Engineer: The target is an antibiotic biosynthesis monooxygenase family protein from Mycobacteriaceae: MSDLTADHPVVFVNAIEIPSNQVDGFIAGWCDRADFMRHQPGFRDYRLLRAVMPDSGFQLINVARWDSQEAFGTATADPEFRAALQALNDNPDFHVTPNPGLYRVALQAQNASVDMSPTAADSGGPR

The starting antibody Fv is: VH: EVQLQQSGAELARPGASVKLSCKASGYSFIWYAIQWVKQRPGQGLEWIGAILPIFDTTRYIQNFKGKATLTADKSSSTAYMQLSSLASEDSAVYYCARAWKSSTSDYIAYWGQGTSVTVSS VL: DIVMTQSPASLSMAIGEKVTIRCITSTDVKKSLNWYQQKPGEPPKLLISEATKLQPGVPSRFSSSGYGTDFVFTIENMLSEDVADYYCLQSKKLPLTFGGGTKLEIK

In silico complex, binder last:
């Protein structure tokens, strides 16, 4: 039990500052930029959120789920990922300022009617 | 806790380059931008730029584009600034610094001790 | 870039007097205005963040107020240890920009 935190799922959040006129182009290229990460061990999924409010300081937020902090760390250190980051950093079409962080779910809940299902009541044990 | 240990003083000739280092400890290096600040003798503070190591994202004030190059080595938790084509106006103390939060646009909370660069003929 | 106008450039005050330093920004930075103290041979030290937030260990004789474009930094009852250079910094938008500084001396 030398590192119990290695087994905890984590959520990566990047609140992205980007000029509004660059948002559509950035989204359009997102799948290609995310392709490496989607294939990495421990990657679960991502959601790229778009601001509803036009004057938001963060026009985009990426939320990605990973099996562990170690899996995330290994993926972000990979030379292929670093090369993709350099290509983005060198791209004059985008003026992106990332604001990343790594989190664990501290609390979660769902609609109360979902909680009243018999399977929700019986799901207290691990599989 | 948070510590930024900068490399020693540099003496250089005009036209040369120097590479300054900033070794970080006491926090998770890749999550926080390292910022660089210049101060000429008897003068004020001038923000140069920042690097966010997790993505190698860099930003520079216009005056330092082409003059300064910021890099980071994640394995050693060390940020670097290379100054090129040195001239007398580059003689200054250079600080590395870290913002309070992981945002690169946040206020500076932690400072290195500074590295003196002297450019003389 | 956000231009910072800090005044005065220098100030001589007697012990016990009130020190006032002003910082004006070229655009609205809301509360993202911060104050630093620098003594000779030392790096700057953060005194006040986000316009009004006094940092731990900083004496209560230091204060600041303002919002938007006009900010005032105050030392009540100046002490000899307050002799230093003072800088404002806006942290609303990159590039971060400092005021020109205020050299505070004892009269």
């Amino acid at each position: 039990m030398s590192d119990l935190t290695a087994d905890h799922p984590v959520v990566f959040v990047n609140a992205i500052e980007i000029p509004s006129n660059q948002v559509d182009g950035f989204i359009a290229g997102w799948c290609d930029r995310a392709d490496f990460m989607r294939h990495q061990p421990g990657f679960r999924d991502y959601r790229l959120l778009r601001a509803v409010m036009p004057d938001s300081g963060f026009q985009l937020i990426n939320v990605a789920r990973w099996d562990s902090q170690e899996a995330f760390g290994t993926a972000t250190a990979d030379p292929e990922f670093r090369a993709a980051l350099q290509a983005l950093n060198d791209n004059p079409d985008f003026h992106v300022t990332p604001n990343p962080g790594l989190y664990r779910v501290a609390l979660q809940a769902q609609n109360a009617s979902v909680d009243m299902s018999p399977t929700a009541a019986d799901s207290g044990g691990p599989r | 806790e948070v510590q930024l240990q900068q490399s020693g003083a540099e003496l250089a000739r005009p036209g040369a380059s120097v590479k300054l280092s900033c070794k970080a400890s006491g926090y998770s290096f890749i999550w926080y931008a390292i910022q660089w600040v210049k101060q000429r003798p008897g003068q004020g503070l001038e923000w140069i730029g920042a690097i966010l190591p997790i993505f190698d994202t860099t930003r520079y004030i216009q005056n330092f584009k082409g003059k300064a190059t910021l890099t980071a080595d994640k394995s050693s938790s060390t940020a670097y600034m290379q100054l090129s084509s040195l001239a007398s106006e580059d003689s200054a103390v250079y600080y590395c610094a870290r913002a309070w939060k992981s945002s690169t646009s946040d206020y500076i909370a932690y400072w290195g001790q500074g590295t003196s660069v002297t450019v003389s003929s | 870039d956000i231009v910072m106008t800090q005044s005065p450039a220098s100030l001589s005050m007697a012990i016990g007097e009130k020190v006032t330093i002003r910082c004006i920004t070229s655009t609205d930075v809301k509360k993202s205005l911060n104050w630093y103290q620098q003594k000779p041979g030392e790096p700057p030290k953060l005194l006040i963040s986000e316009a009004t937030k006094l940092q731990p260990g900083v004496p209560s004789r230091f204060s600041s107020s303002g919002y938007g474009t006009d900010f005032v930094f105050t030392i009540e009852n100046m002490l000899s240890e307050d002799v230093a250079d003072y800088y404002c910094l806006q942290s609303k938008k990159l590039p971060l920009t400092f005021g020109g500084g205020t050299k505070l001396e004892i009269k």

Analyst: Every structure and binding outcome here is predicted rather than measured.

Engineer: Numbering each chain sequentially, with HC and LC marking the binder's heavy and light chains, what do HC Trp31Leu, Pro53Asp and Thr58Leu do?

Analyst: The variant ranks far lower than the start, with no reliable pose. HC Trp31 in CDR-H1 originally rests against target Phe12, Phe72, Pro100, Gly101 and Leu102, a patch leucine may underfill. In CDR-H2, HC Pro53 makes a backbone hydrogen bond to target Arg82, while HC Thr58 has no steady contact. No single substitution can be blamed.

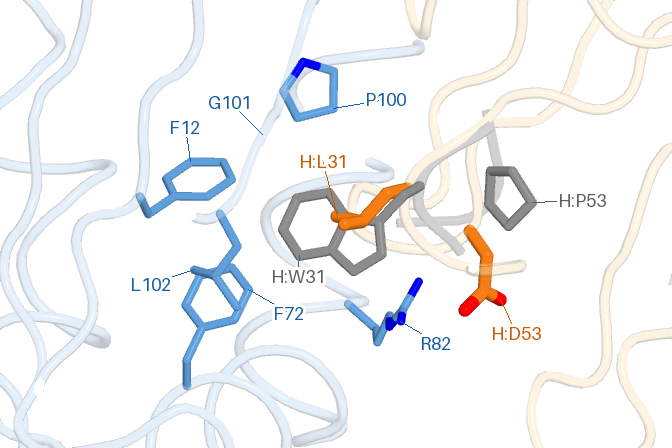
HC Trp31Leu and Pro53Asp, old side chains gray and new orange, with target residues including Phe12, Phe72 and Arg82 in blue. Here and below, any dashes link polar atoms that lie close in one sampled model; a bond that most other predictions lack is treated as absent in the text.

Engineer: What about HC Ile54Leu with Asp106Arg?

Analyst: That pair comes out ahead in the prediction and becomes the running best. HC Leu54 keeps the backbone hydrogen bond to target Arg82 and packs against Pro100, where isoleucine meets Phe72. In CDR-H3, HC Arg106 forms a salt bridge with target Glu17, which aspartate cannot do. Either change may outweigh the lost hydrogen bonds from HC Ser102 and Ser103 and the lost contact between HC Phe55 and target Pro100.

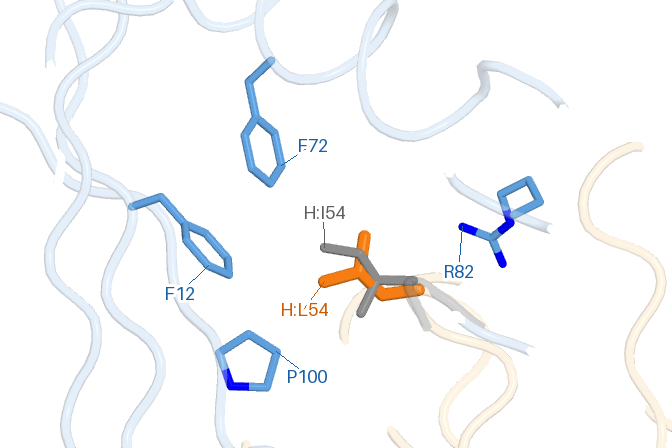
HC Ile54Leu beside target Phe12, Phe72, Arg82 and Pro100.

Engineer: And HC Leu54Ala alone?

Analyst: It is expected to be a far weaker binder, so leucine stays. No dependable pose emerges. Alanine retains the backbone that bonds to target Arg82, which suggests that leucine's nonpolar bulk near target Pro100 matters.

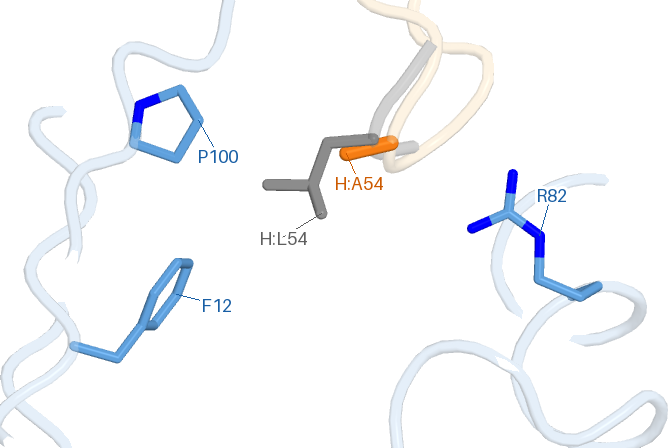
HC Leu54Ala with target Phe12, Arg82 and Pro100.

Engineer: How does HC Leu52Gln fare in CDR-H2?

Analyst: It ranks higher and is carried forward. Both side chains lie against target Pro98 and Pro100, so their own contacts do not explain the gain. Nearby, HC Phe55 gives up target Phe81 for packing with Asn14 and Pro100 and a backbone hydrogen bond to Asn89, while HC Pro53 loses its bond to target Arg82. Glutamine may let the loop settle more favorably.

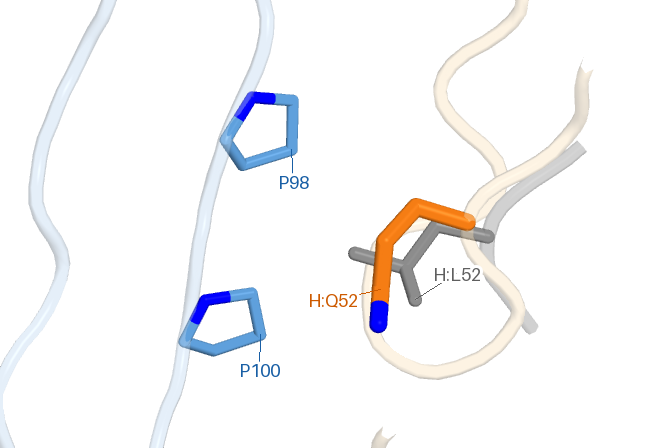
HC Leu52Gln next to target Pro98 and Pro100.

Engineer: What happens with HC Gln52Leu and Thr57Val plus LC Leu96Phe?

Analyst: This variant comes out behind in the prediction. HC Val57 keeps threonine's contact with target Pro98 but lacks the hydroxyl to bond with Asn89. HC Phe55 shifts from target Asn14 back to Phe81, consistent with undoing the glutamine's effect, and HC Leu54 loses target Phe12. Neither residue at LC position 96 steadily engages the target.

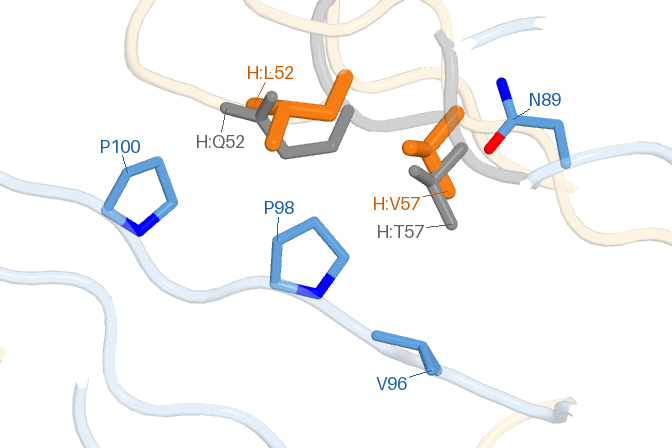
HC Thr57Val and Gln52Leu with target Asn89, Val96, Pro98 and Pro100.

Engineer: And HC Phe55Val, Ser103Leu and Thr104Met?

Analyst: Together they are predicted to destabilize the complex. HC Val55 still reaches target Leu85 and Pro98, but not Phe12, Asn14 or Pro100, so it probably underfills the ring's space. HC Leu103 makes fuller contact with target Asn99, while HC Met104 loses threonine's contact with target Phe58, another possible cost.

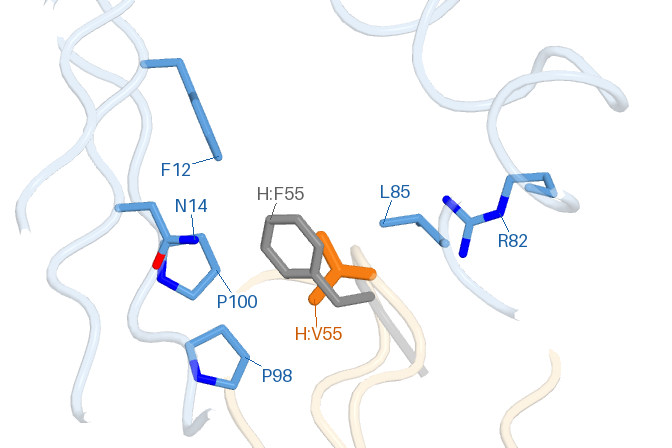
HC Phe55Val among target Phe12, Asn14, Leu85, Pro98 and Pro100.

Engineer: What of HC Phe55Thr and Arg59Leu with LC Leu94Arg?

Analyst: That variant ranks far lower and cannot be placed with confidence. It removes the HC Phe55 ring and the HC Arg59 side chain that hydrogen-bonds to target Thr97. It also puts a charge where LC Leu94, in CDR-L3, leans on that same threonine. Any of these could contribute.

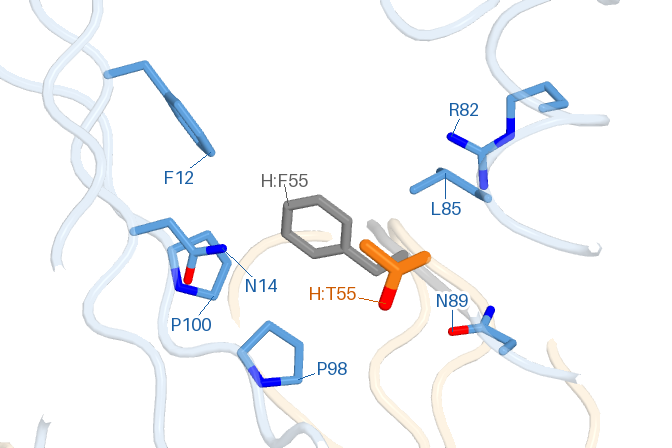
HC Phe55Thr, laid onto the earlier design's pose, with target Phe12, Asn14, Leu85, Asn89 and Pro98.

Engineer: What does HC Thr57Val do by itself?

Analyst: A weaker binder is expected, so the running best keeps threonine. Valine is similar in size and preserves the contact with target Pro98, but the hydrogen bond to Asn89 disappears. In this background, that bond appears useful.

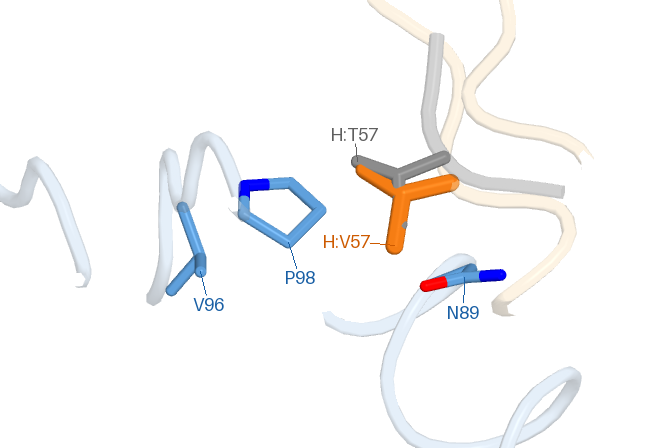
HC Thr57Val near target Asn89, Val96 and Pro98.

Engineer: How about HC Phe55Trp with Ser103Asp?

Analyst: The pair comes out far behind in the prediction. HC Trp55 gains target Thr76 and Phe81, loses Asn14, and moves its backbone bond from Asn89 to Arg82. Neighboring residues find new contacts, but HC Gln52 leaves both target prolines and HC Leu54 leaves target Phe12. The larger ring may displace the loop, though HC Asp103, grazing target Phe58 instead of Asn99, could share responsibility.

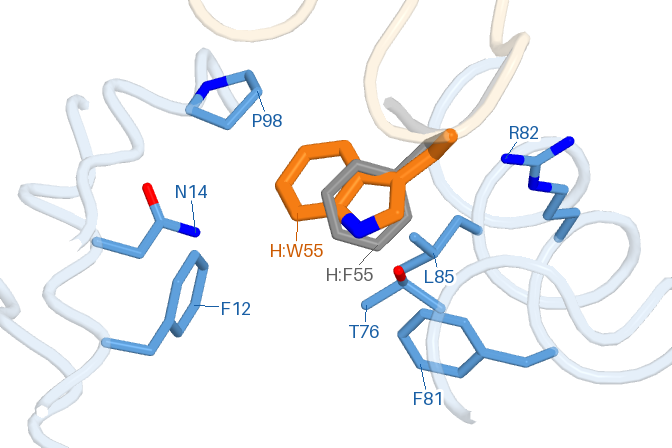
HC Phe55Trp, with the old binder laid onto the new pose, among target Phe12, Asn14, Thr76, Phe81 and Arg82.

Engineer: And HC Phe55Tyr, Arg59Trp and Thr104Arg?

Analyst: They rank far lower, without a trustworthy pose. Tyrosine brings a hydroxyl to a largely nonpolar site, while the other substitutions replace residues that bond to target Thr97 and touch target Phe58. Their effects cannot be separated.

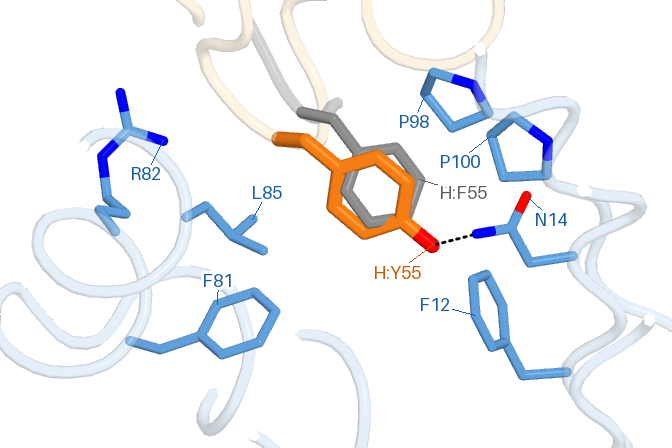
HC Phe55Tyr with target Phe12, Asn14, Phe81, Leu85 and Pro98.

Engineer: What follows from HC Trp31Phe, Phe55Leu and Ser103Lys?

Analyst: This is expected to be a much weaker binder, and its placement is uncertain. Two broadly contacting side chains shrink at once, and a charge arrives where HC Ser103 only brushes target Asn99. Losing the HC Phe55 ring is a plausible cause, but it is not isolated.

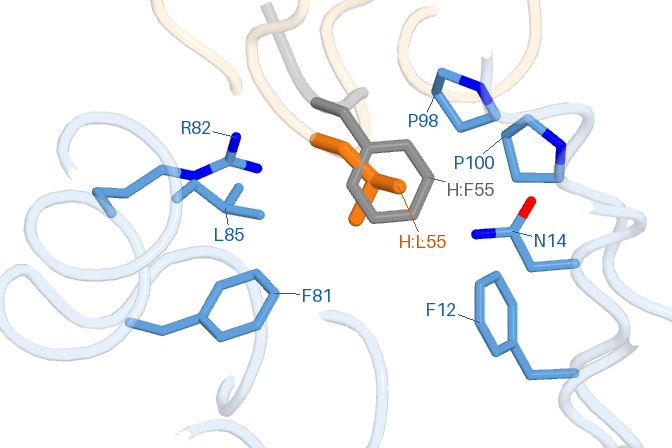
HC Phe55Leu beside target Phe12, Asn14, Leu85, Pro98 and Pro100.

Engineer: What about HC Thr57Leu and Ser103Arg?

Analyst: They are predicted to destabilize the complex greatly. HC Leu57 touches target Asn89 and Pro98 without threonine's hydrogen bond, and a backbone bond to Asn89 passes from HC Phe55 to HC Thr58. HC Arg103 now lies against target Pro100. The added bulk may disturb the loops' fit despite the new contacts.

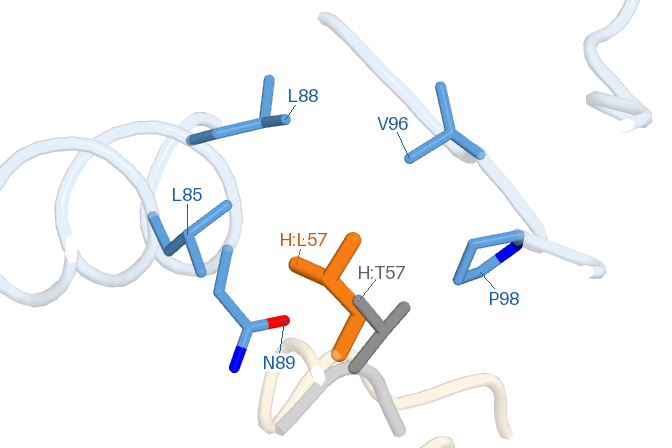
HC Thr57Leu with target Leu85, Leu88, Asn89, Val96 and Pro98.

Engineer: How do HC Trp31Phe and Trp100Gly with LC Leu94Tyr compare?

Analyst: The variant ranks higher and becomes the running best. HC Phe31 covers the same patch as tryptophan, so the smaller ring seems sufficient. LC Tyr94 stays against target Thr97, and HC position 100 has no steady contact before or after. HC Arg59 gains a bond to the target Val96 backbone, and HC Thr104 gains contact with target Asn99. Which substitution helps is unresolved.

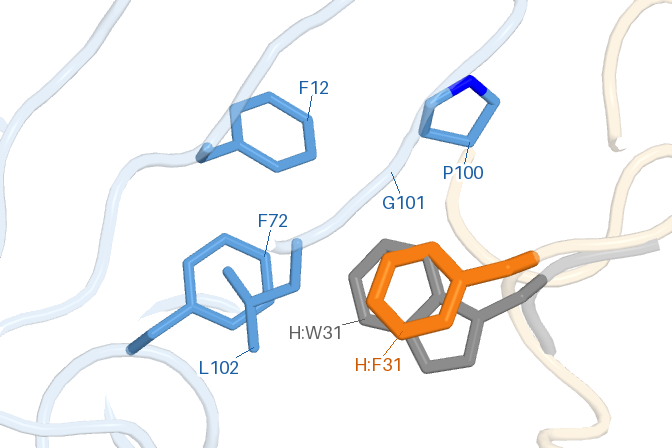
HC Trp31Phe with target Phe12, Phe72, Pro100, Gly101 and Leu102.

Engineer: And HC Thr57Val, Arg59Lys and Thr104Ala?

Analyst: These are predicted to stabilize the complex and are all kept. HC Lys59 retains the bond to the target Val96 backbone and adds both a hydrogen bond and packing with Thr97. HC Val57 again loses the bond to target Asn89, and HC Ala104 only skims target Phe58 and Asn99. Since valine alone ranks lower in the earlier background, lysine may be compensating, although alanine or the changed background could also matter.

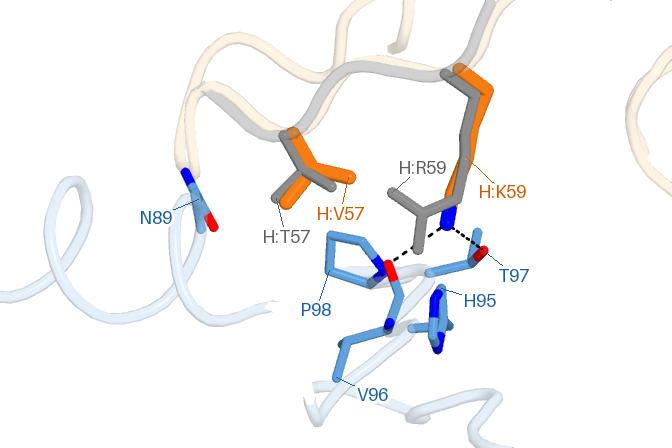
HC Arg59Lys and Thr57Val near target Asn89, His95, Val96, Thr97 and Pro98.

Engineer: Which design is best overall?

Analyst: That latest variant, which ranks far higher than the start and has a confidently predicted interface. It carries HC Trp31Phe, Leu52Gln, Ile54Leu, Thr57Val, Arg59Lys, Trp100Gly, Thr104Ala and Asp106Arg, plus LC Leu94Tyr.

Its sequence is: VH: EVQLQQSGAELARPGASVKLSCKASGYSFIFYAIQWVKQRPGQGLEWIGAIQPLFDVTKYIQNFKGKATLTADKSSSTAYMQLSSLASEDSAVYYCARAGKSSASRYIAYWGQGTSVTVSS VL: DIVMTQSPASLSMAIGEKVTIRCITSTDVKKSLNWYQQKPGEPPKLLISEATKLQPGVPSRFSSSGYGTDFVFTIENMLSEDVADYYCLQSKKYPLTFGGGTKLEIK

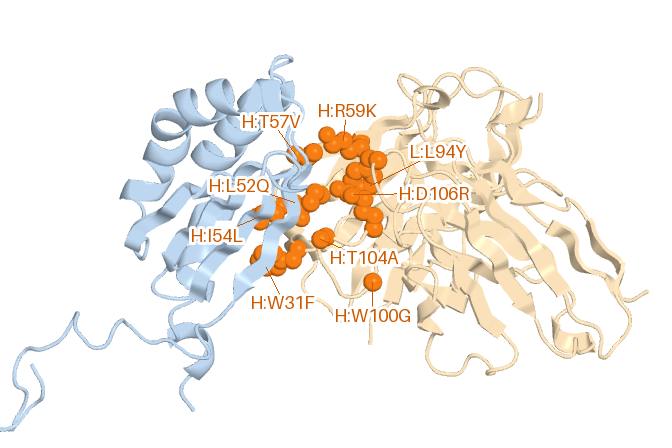
The whole final complex, target pale blue and binder pale orange, with side chains that differ from the start as orange spheres.

Engineer: So what does this target want from a binder?

Analyst: The predictions favor a closely fitted nonpolar center. That means an aromatic ring at HC 31 against target Phe12, Phe72 and Pro100 through Leu102, leucine at HC 54, and phenylalanine at HC 55 among target Phe12, Leu85, Pro98 and Pro100. Beside them, glutamine is preferred over leucine at HC 52.

Around that center, the favored design has backbone hydrogen bonds from CDR-H2 to target Arg82 and Asn89. It pairs HC Asp56 with target Arg82 and HC Arg106 with target Glu17, and sets HC Lys59 and LC Tyr94 against target Thr97, though none of those side chains is tested alone. HC 57 suits a compact residue against target Pro98, with valine coming out ahead only alongside other substitutions.

The predictions argue against alanine at HC 54 and, less directly, leucine at HC 31 or 57. Replacing HC Phe55 also looks risky, since every variant that does so ranks lower, although each carries other substitutions too.